Target, thioredoxin: MYTELTEDTLQNIVNDNEKVVVQYGATWCGNCRIMKPKFKKLAAENEEIPFLYVDAEKLPESRKLATVDNLPTFAIFKNGELVNQVQSNQAESLINLFNELH

Starting nanobody, numbered sequentially along the chain: QVQLQESGGGLVQAGSSLRLACAATGSTSGFNLMGWYRQAPGKQRGMVAIILIDGSTYYADSVKGRFTISRDNAKNTVYLQMNSLKPEDTATYYCHAGNSNRLPFLGDKYNYWGQGTQVTVSS

All structures here are computed, and the effect of each change is judged from a predicted interface rather than measured.

## Step 1: L33W

Leu33, in the binder's CDR1, only grazes target Trp28. Of the two, the starting design (our first reference) and the L33W variant, the reference is predicted to be the far better binder. The variant has no reliable pose; an indole may be too bulky beside Trp28.

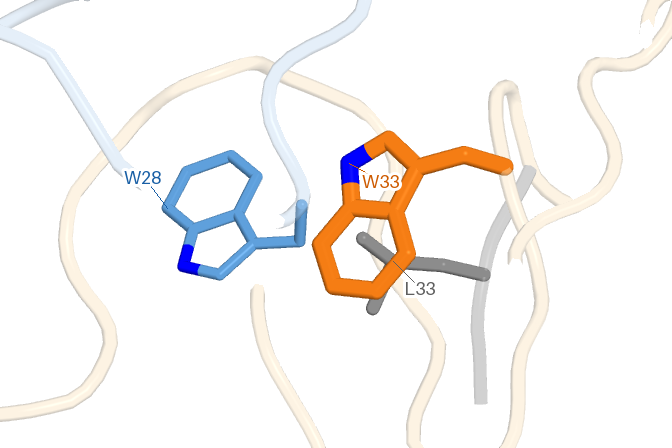
L33W beside target Trp28, with the old side chain gray, the new one orange and target residues blue. Each close-up shows one of several predicted models, with close polar atoms joined by dashes; the text goes by what most predictions agree on, which may be fewer bonds.

## Step 2: L103F

Leu103 in CDR3 rests against target Trp28, Ala56, Val68 and Leu71, with a backbone-to-backbone hydrogen bond to Asp69. Relative to the reference, L103F strengthens the predicted association.

Phe103 keeps Ala56 and the backbone bond but trades the other contacts for Glu57 and Arg63, while binder Phe105 loses its contact with Arg63. The ring may gain by reaching the aliphatic stems of these charged residues. L103F becomes the reference.

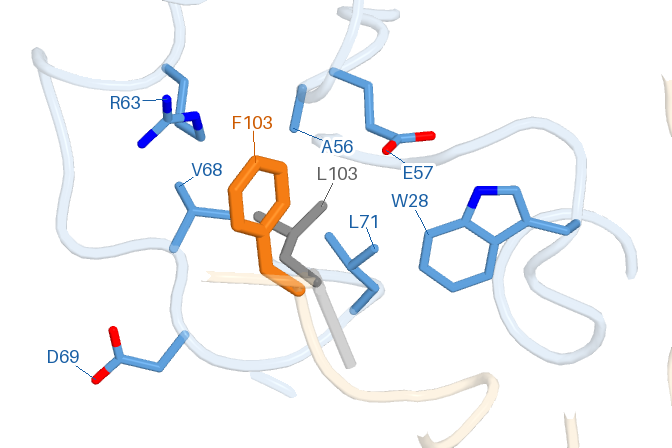
L103F among target Trp28, Ala56, Glu57, Arg63, Val68, Asp69 and Leu71.

## Step 3: L33I/L52F

In the new reference, binder Leu33 lies against target Trp28, and Leu52 in CDR2 brushes the same residue. Against the target, the L33I/L52F variant is predicted to perform far worse than the reference. No dependable complex emerges. Either the branching at 33 or the added ring at 52 could disturb the fit around Trp28.

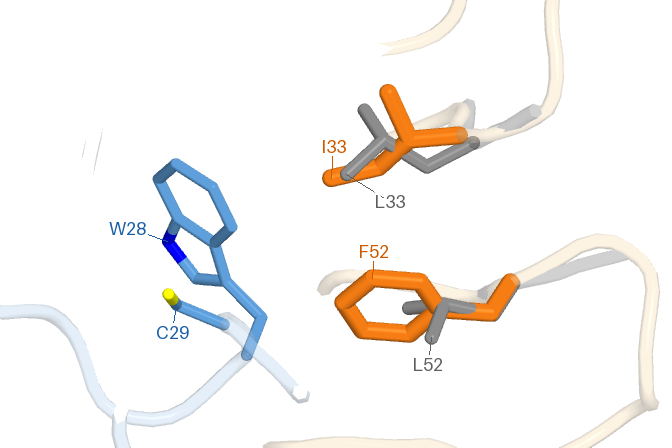
L33I/L52F overlaid on the reference pose, near target Trp28 and Cys29.

## Step 4: Y58N/N101W

Tyr58 in CDR2 covers target Thr27 and Trp28 and hydrogen-bonds to Arg33. Asn101 in CDR3 pairs its backbone with that of target Leu71. For Y58N/N101W, predicted affinity is far lower than for the reference, and the pose is uncertain. Losing the tyrosine ring and crowding the backbone pairing are both plausible causes.

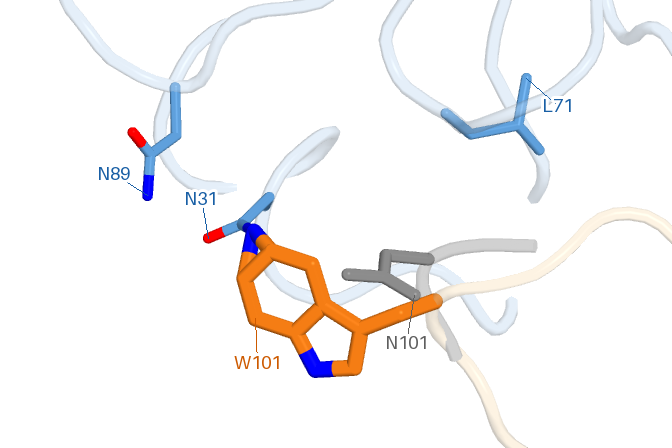
N101W with target Asn31, Leu71 and Asn89.

## Step 5: Y58K/S100P

Binder Tyr58 changes again, now with CDR3 Ser100, which lightly contacts target Trp28 and Cys29. Y58K/S100P is predicted to be strongly unfavorable for binding, with no trustworthy placement. Lysine would bring positive charge near target Arg33, and proline restricts the backbone just before the pairing at 101; either could matter.

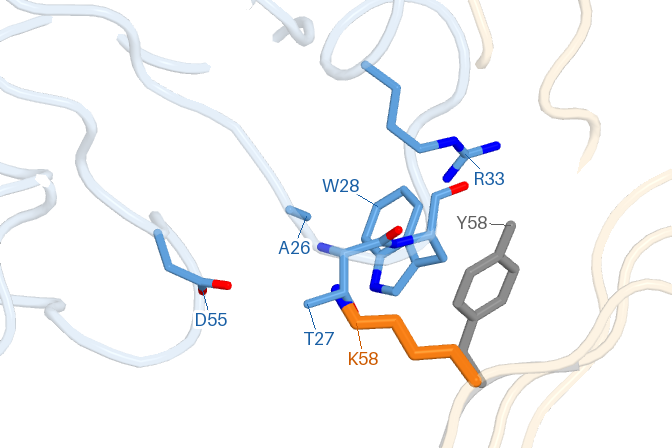
Y58K overlaid on the reference pose, near target Thr27, Trp28, Arg33 and Asp55.

## Step 6: N101G/R102L

Binder Asn101 makes the backbone bond to target Leu71, and its CDR3 neighbor Arg102 leans on target Asp69. With N101G/R102L in place, predicted binding falls steeply. The complex is poorly defined. Glycine can still form a backbone bond but may loosen the loop, while leucine removes a positive charge beside an aspartate.

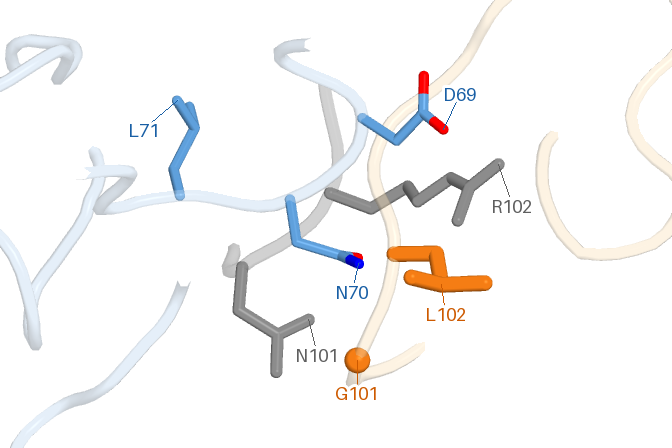
N101G/R102L overlaid on the reference pose, with target Asp69, Asn70 and Leu71.

## Step 7: L52Q

Binder Leu52 has only a glancing contact with target Trp28. Between the reference and the L52Q variant, the reference is the better predicted binder by a wide margin. No credible pose is found, and so slight a contact does not explain the loss. Leucine may help shape the binder's own surface around Trp28.

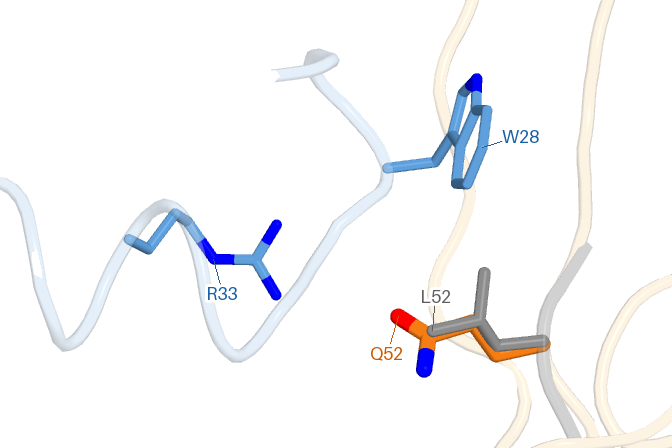
L52Q overlaid on the reference pose, near target Trp28 and Arg33.

## Step 8: L33I/F105Y

Binder Leu33 contacts target Trp28, and Phe105 in CDR3 lies along target Val68 and Asp69. Relative to the reference, L33I/F105Y greatly weakens the modelled association. The variant cannot be placed with confidence. L33I also appears in step 3, which casts suspicion on it, but the added hydroxyl at 105 could be responsible too.

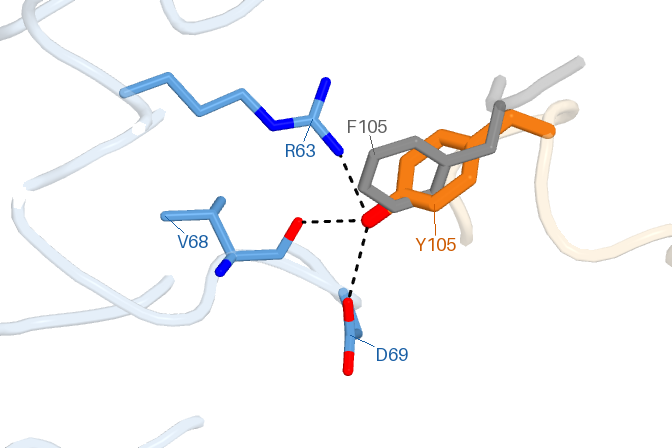
F105Y with target Arg63, Val68 and Asp69.

## Step 9: S100G/F103R

Binder Ser100 skims target Trp28 and Cys29, while Phe103 contacts Ala56, Glu57 and Arg63 and bonds to the Asp69 backbone. The S100G/F103R variant is expected to perform far worse than the reference. Its pose is unresolved. Arginine would put a charge in a partly nonpolar site next to target Arg63, and glycine may add unhelpful flexibility.

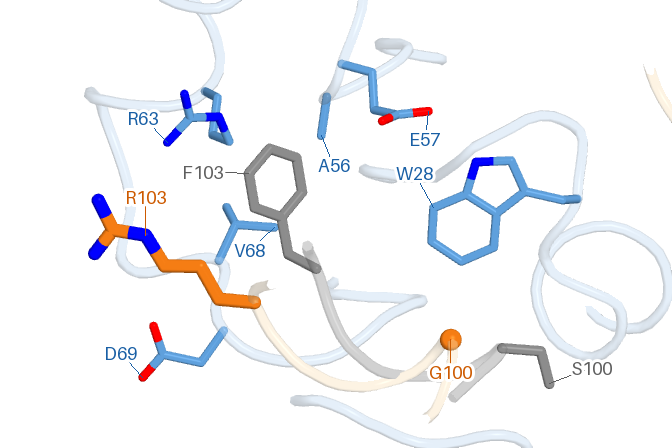
S100G/F103R overlaid on the reference pose, with target Trp28, Ala56, Glu57, Arg63, Val68 and Asp69.

## Step 10: Y58V/S100T

Binder Tyr58 engages target Thr27, Trp28 and Arg33, and Ser100 sits at the edge of Trp28 and Cys29. Predicted affinity for Y58V/S100T is far below that of the reference, with no reliable docking. Valine offers neither the ring nor the hydroxyl of tyrosine, a likely cost, though threonine's extra methyl may contribute.

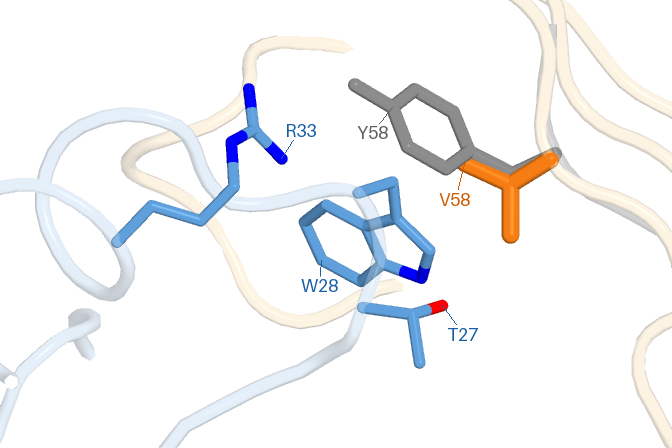
Y58V overlaid on the reference pose, with target Thr27, Trp28 and Arg33.

## Step 11: N99K/S100L

Asn99 and Ser100 in CDR3 both make faint contact with target Trp28, and Ser100 also with Cys29. N99K/S100L is computed to be highly unfavorable for binding. No firm pose results. The old contacts say little about why, although larger side chains may not fit this stretch of the loop.

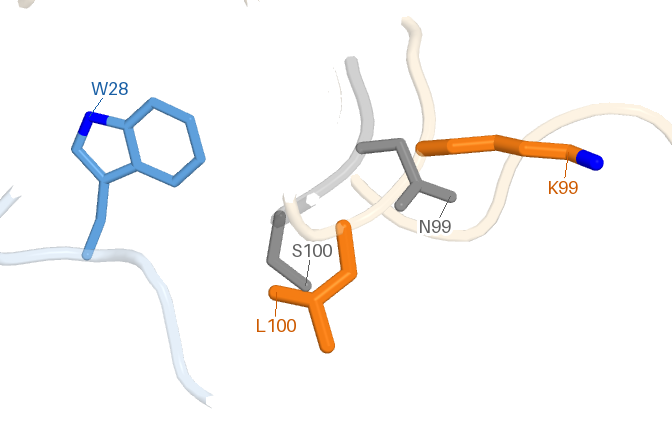
N99K/S100L beside target Trp28.

## Step 12: F103M/F105N

Binder Phe103 contacts target Ala56, Glu57 and Arg63 and holds the backbone bond to Asp69; Phe105 lies against Val68 and Asp69. With F103M/F105N in place, predicted binding rises.

Met103 keeps the partners of Phe103 and also nestles against Trp28, Val68, Asp69 and Leu71. Its flexible, nonpolar chain seems able to cover what leucine and phenylalanine each reach in part. Asn105 hydrogen-bonds to both Arg63 and Asp69, as suits an amide that can accept and donate. Neither change can be credited alone, and both carry forward into the new reference.

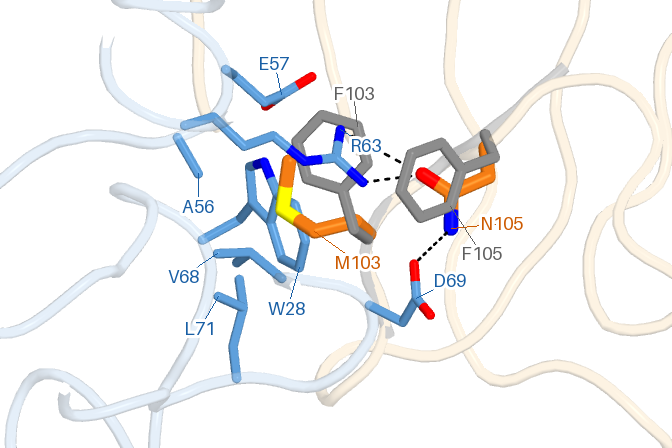
F103M/F105N among target Trp28, Ala56, Glu57, Arg63, Val68, Asp69 and Leu71.

## Step 13: R102Y

Binder Arg102 now rests on target Asp69 and hydrogen-bonds to Asn70. Of the reference and the R102Y variant, the reference is predicted to bind far better. The variant lacks a convincing pose. Tyrosine can hydrogen-bond, but probably cannot replace arginine's flexible reach and positive charge here.

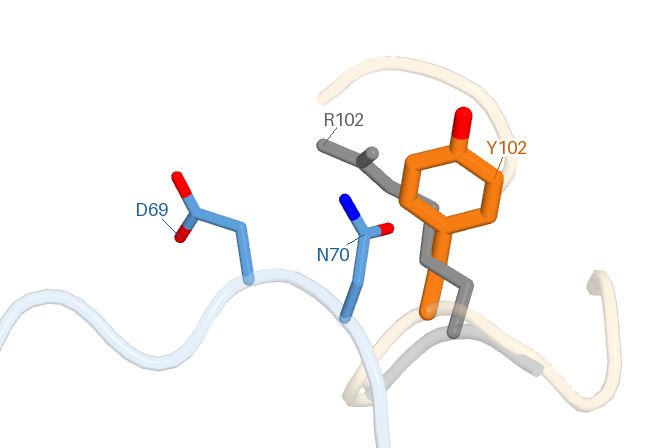
R102Y with target Asp69 and Asn70.

## Step 14: R102L

The same binder arginine, touching target Asp69 and bonded to Asn70, becomes leucine. Relative to the reference, R102L sharply weakens the predicted association. Leu102 touches Asn70, but the hydrogen bond and the Asp69 contact are gone. Together with step 13, this suggests that the acidic, polar patch favors a long, positively charged donor.

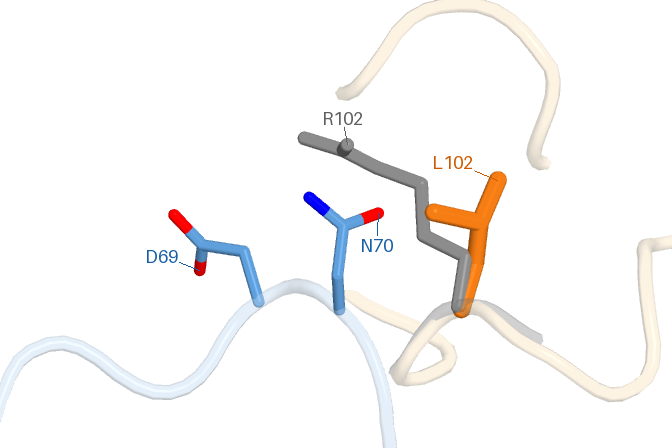
R102L with target Asp69 and Asn70.

## Step 15: N105V

Binder Asn105 hydrogen-bonds to target Arg63 and Asp69. In the prediction, the N105V variant performs far worse than the reference. Val105 scarcely reaches either residue, and binder Leu33 loses its contact with target Trp28. Valine apparently supplies neither asparagine's hydrogen bonds nor the broad surface of the earlier phenylalanine.

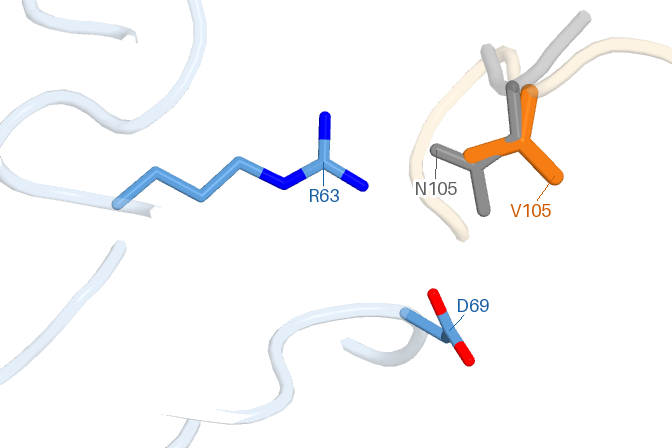
N105V with target Arg63 and Asp69.

## Step 16: P104S

Pro104 in CDR3 sits against target Trp28. For P104S, expected affinity is far lower than for the reference, and the binder's placement is doubtful. Proline probably both offers a nonpolar face to the indole and stiffens the loop between binder Met103 and Asn105.

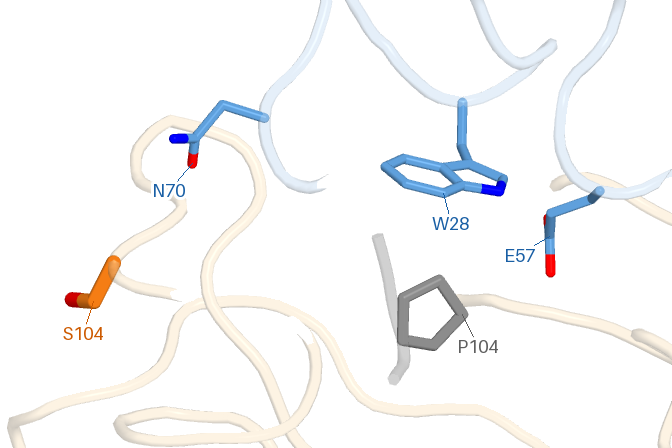
P104S overlaid on the reference pose, near target Trp28, Glu57 and Asn70.

## Step 17: L33Y/Y58D

Binder Leu33 contacts target Trp28, while Tyr58 spans Thr27 and Trp28 and bonds to Arg33. L33Y/Y58D is predicted to be very unfavorable for binding.

Tyr33 still touches Trp28. Asp58 contacts and hydrogen-bonds to Thr27 and forms a salt bridge with target Lys58, but loses Trp28 and Arg33 and approaches the like charge of target Asp55. Binder Met47, Ile50 and Pro104 gain contacts with target Lys58, Thr27 and Glu57 respectively, while Arg102 loses Asp69. The lost contacts and repulsion may outweigh these gains, though the tyrosine at 33 could share the blame.

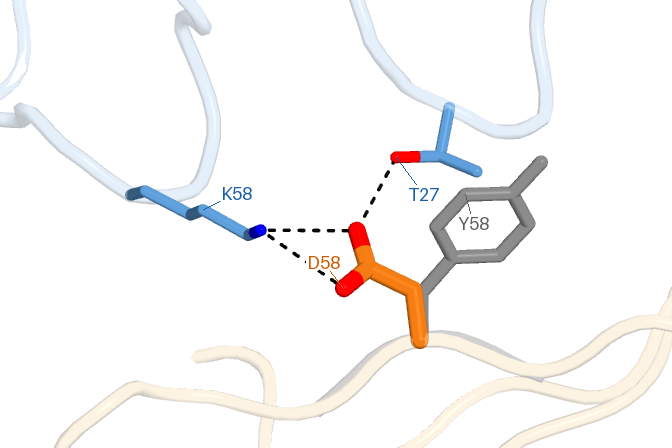
Y58D with target Thr27 and Lys58, the reference binder overlaid on the new pose.

## The resulting design

The best design is that of step 12, L103M/F105N relative to the start. It has a confidently modelled interface and is predicted to bind far better than the starting nanobody.

Final sequence: QVQLQESGGGLVQAGSSLRLACAATGSTSGFNLMGWYRQAPGKQRGMVAIILIDGSTYYADSVKGRFTISRDNAKNTVYLQMNSLKPEDTATYYCHAGNSNRMPNLGDKYNYWGQGTQVTVSS

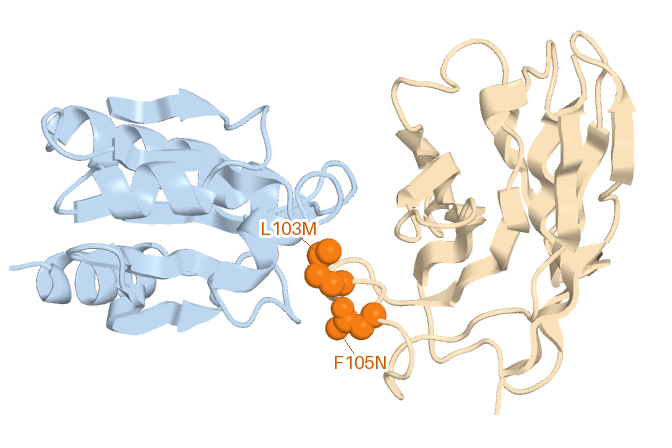
The final complex, with the target pale blue, the binder pale orange and the side chains that differ from the start as orange spheres.

## What this target wants

The predictions favor a largely nonpolar cradle for target Trp28, built from binder Leu33, Ile50, Tyr58, Met103 and Pro104, with Tyr58 also bonding to target Arg33. In CDR3, they favor backbone bonds from 101 to target Leu71 and from 103 to Asp69. Position 103 suits a flexible hydrophobic side chain, flanked by polar ones: Asn101 for target Asn31, Arg102 for Asp69 and Asn70, and Asn105 for Arg63 and Asp69. In the framework, Tyr37 and Met47 meet target Glu57 and Gln44 meets Pro60, though these positions and Ile50 are untested.

The clearest changes to avoid, each tested alone, are tryptophan at 33, glutamine at 52, leucine or tyrosine at 102, serine at 104 and valine at 105. Replacements at 58 and 99 to 101, and arginine at 103, also fare poorly, but always alongside another change, so the case for keeping small polar residues at 99 to 101 and tyrosine at 58 is less certain.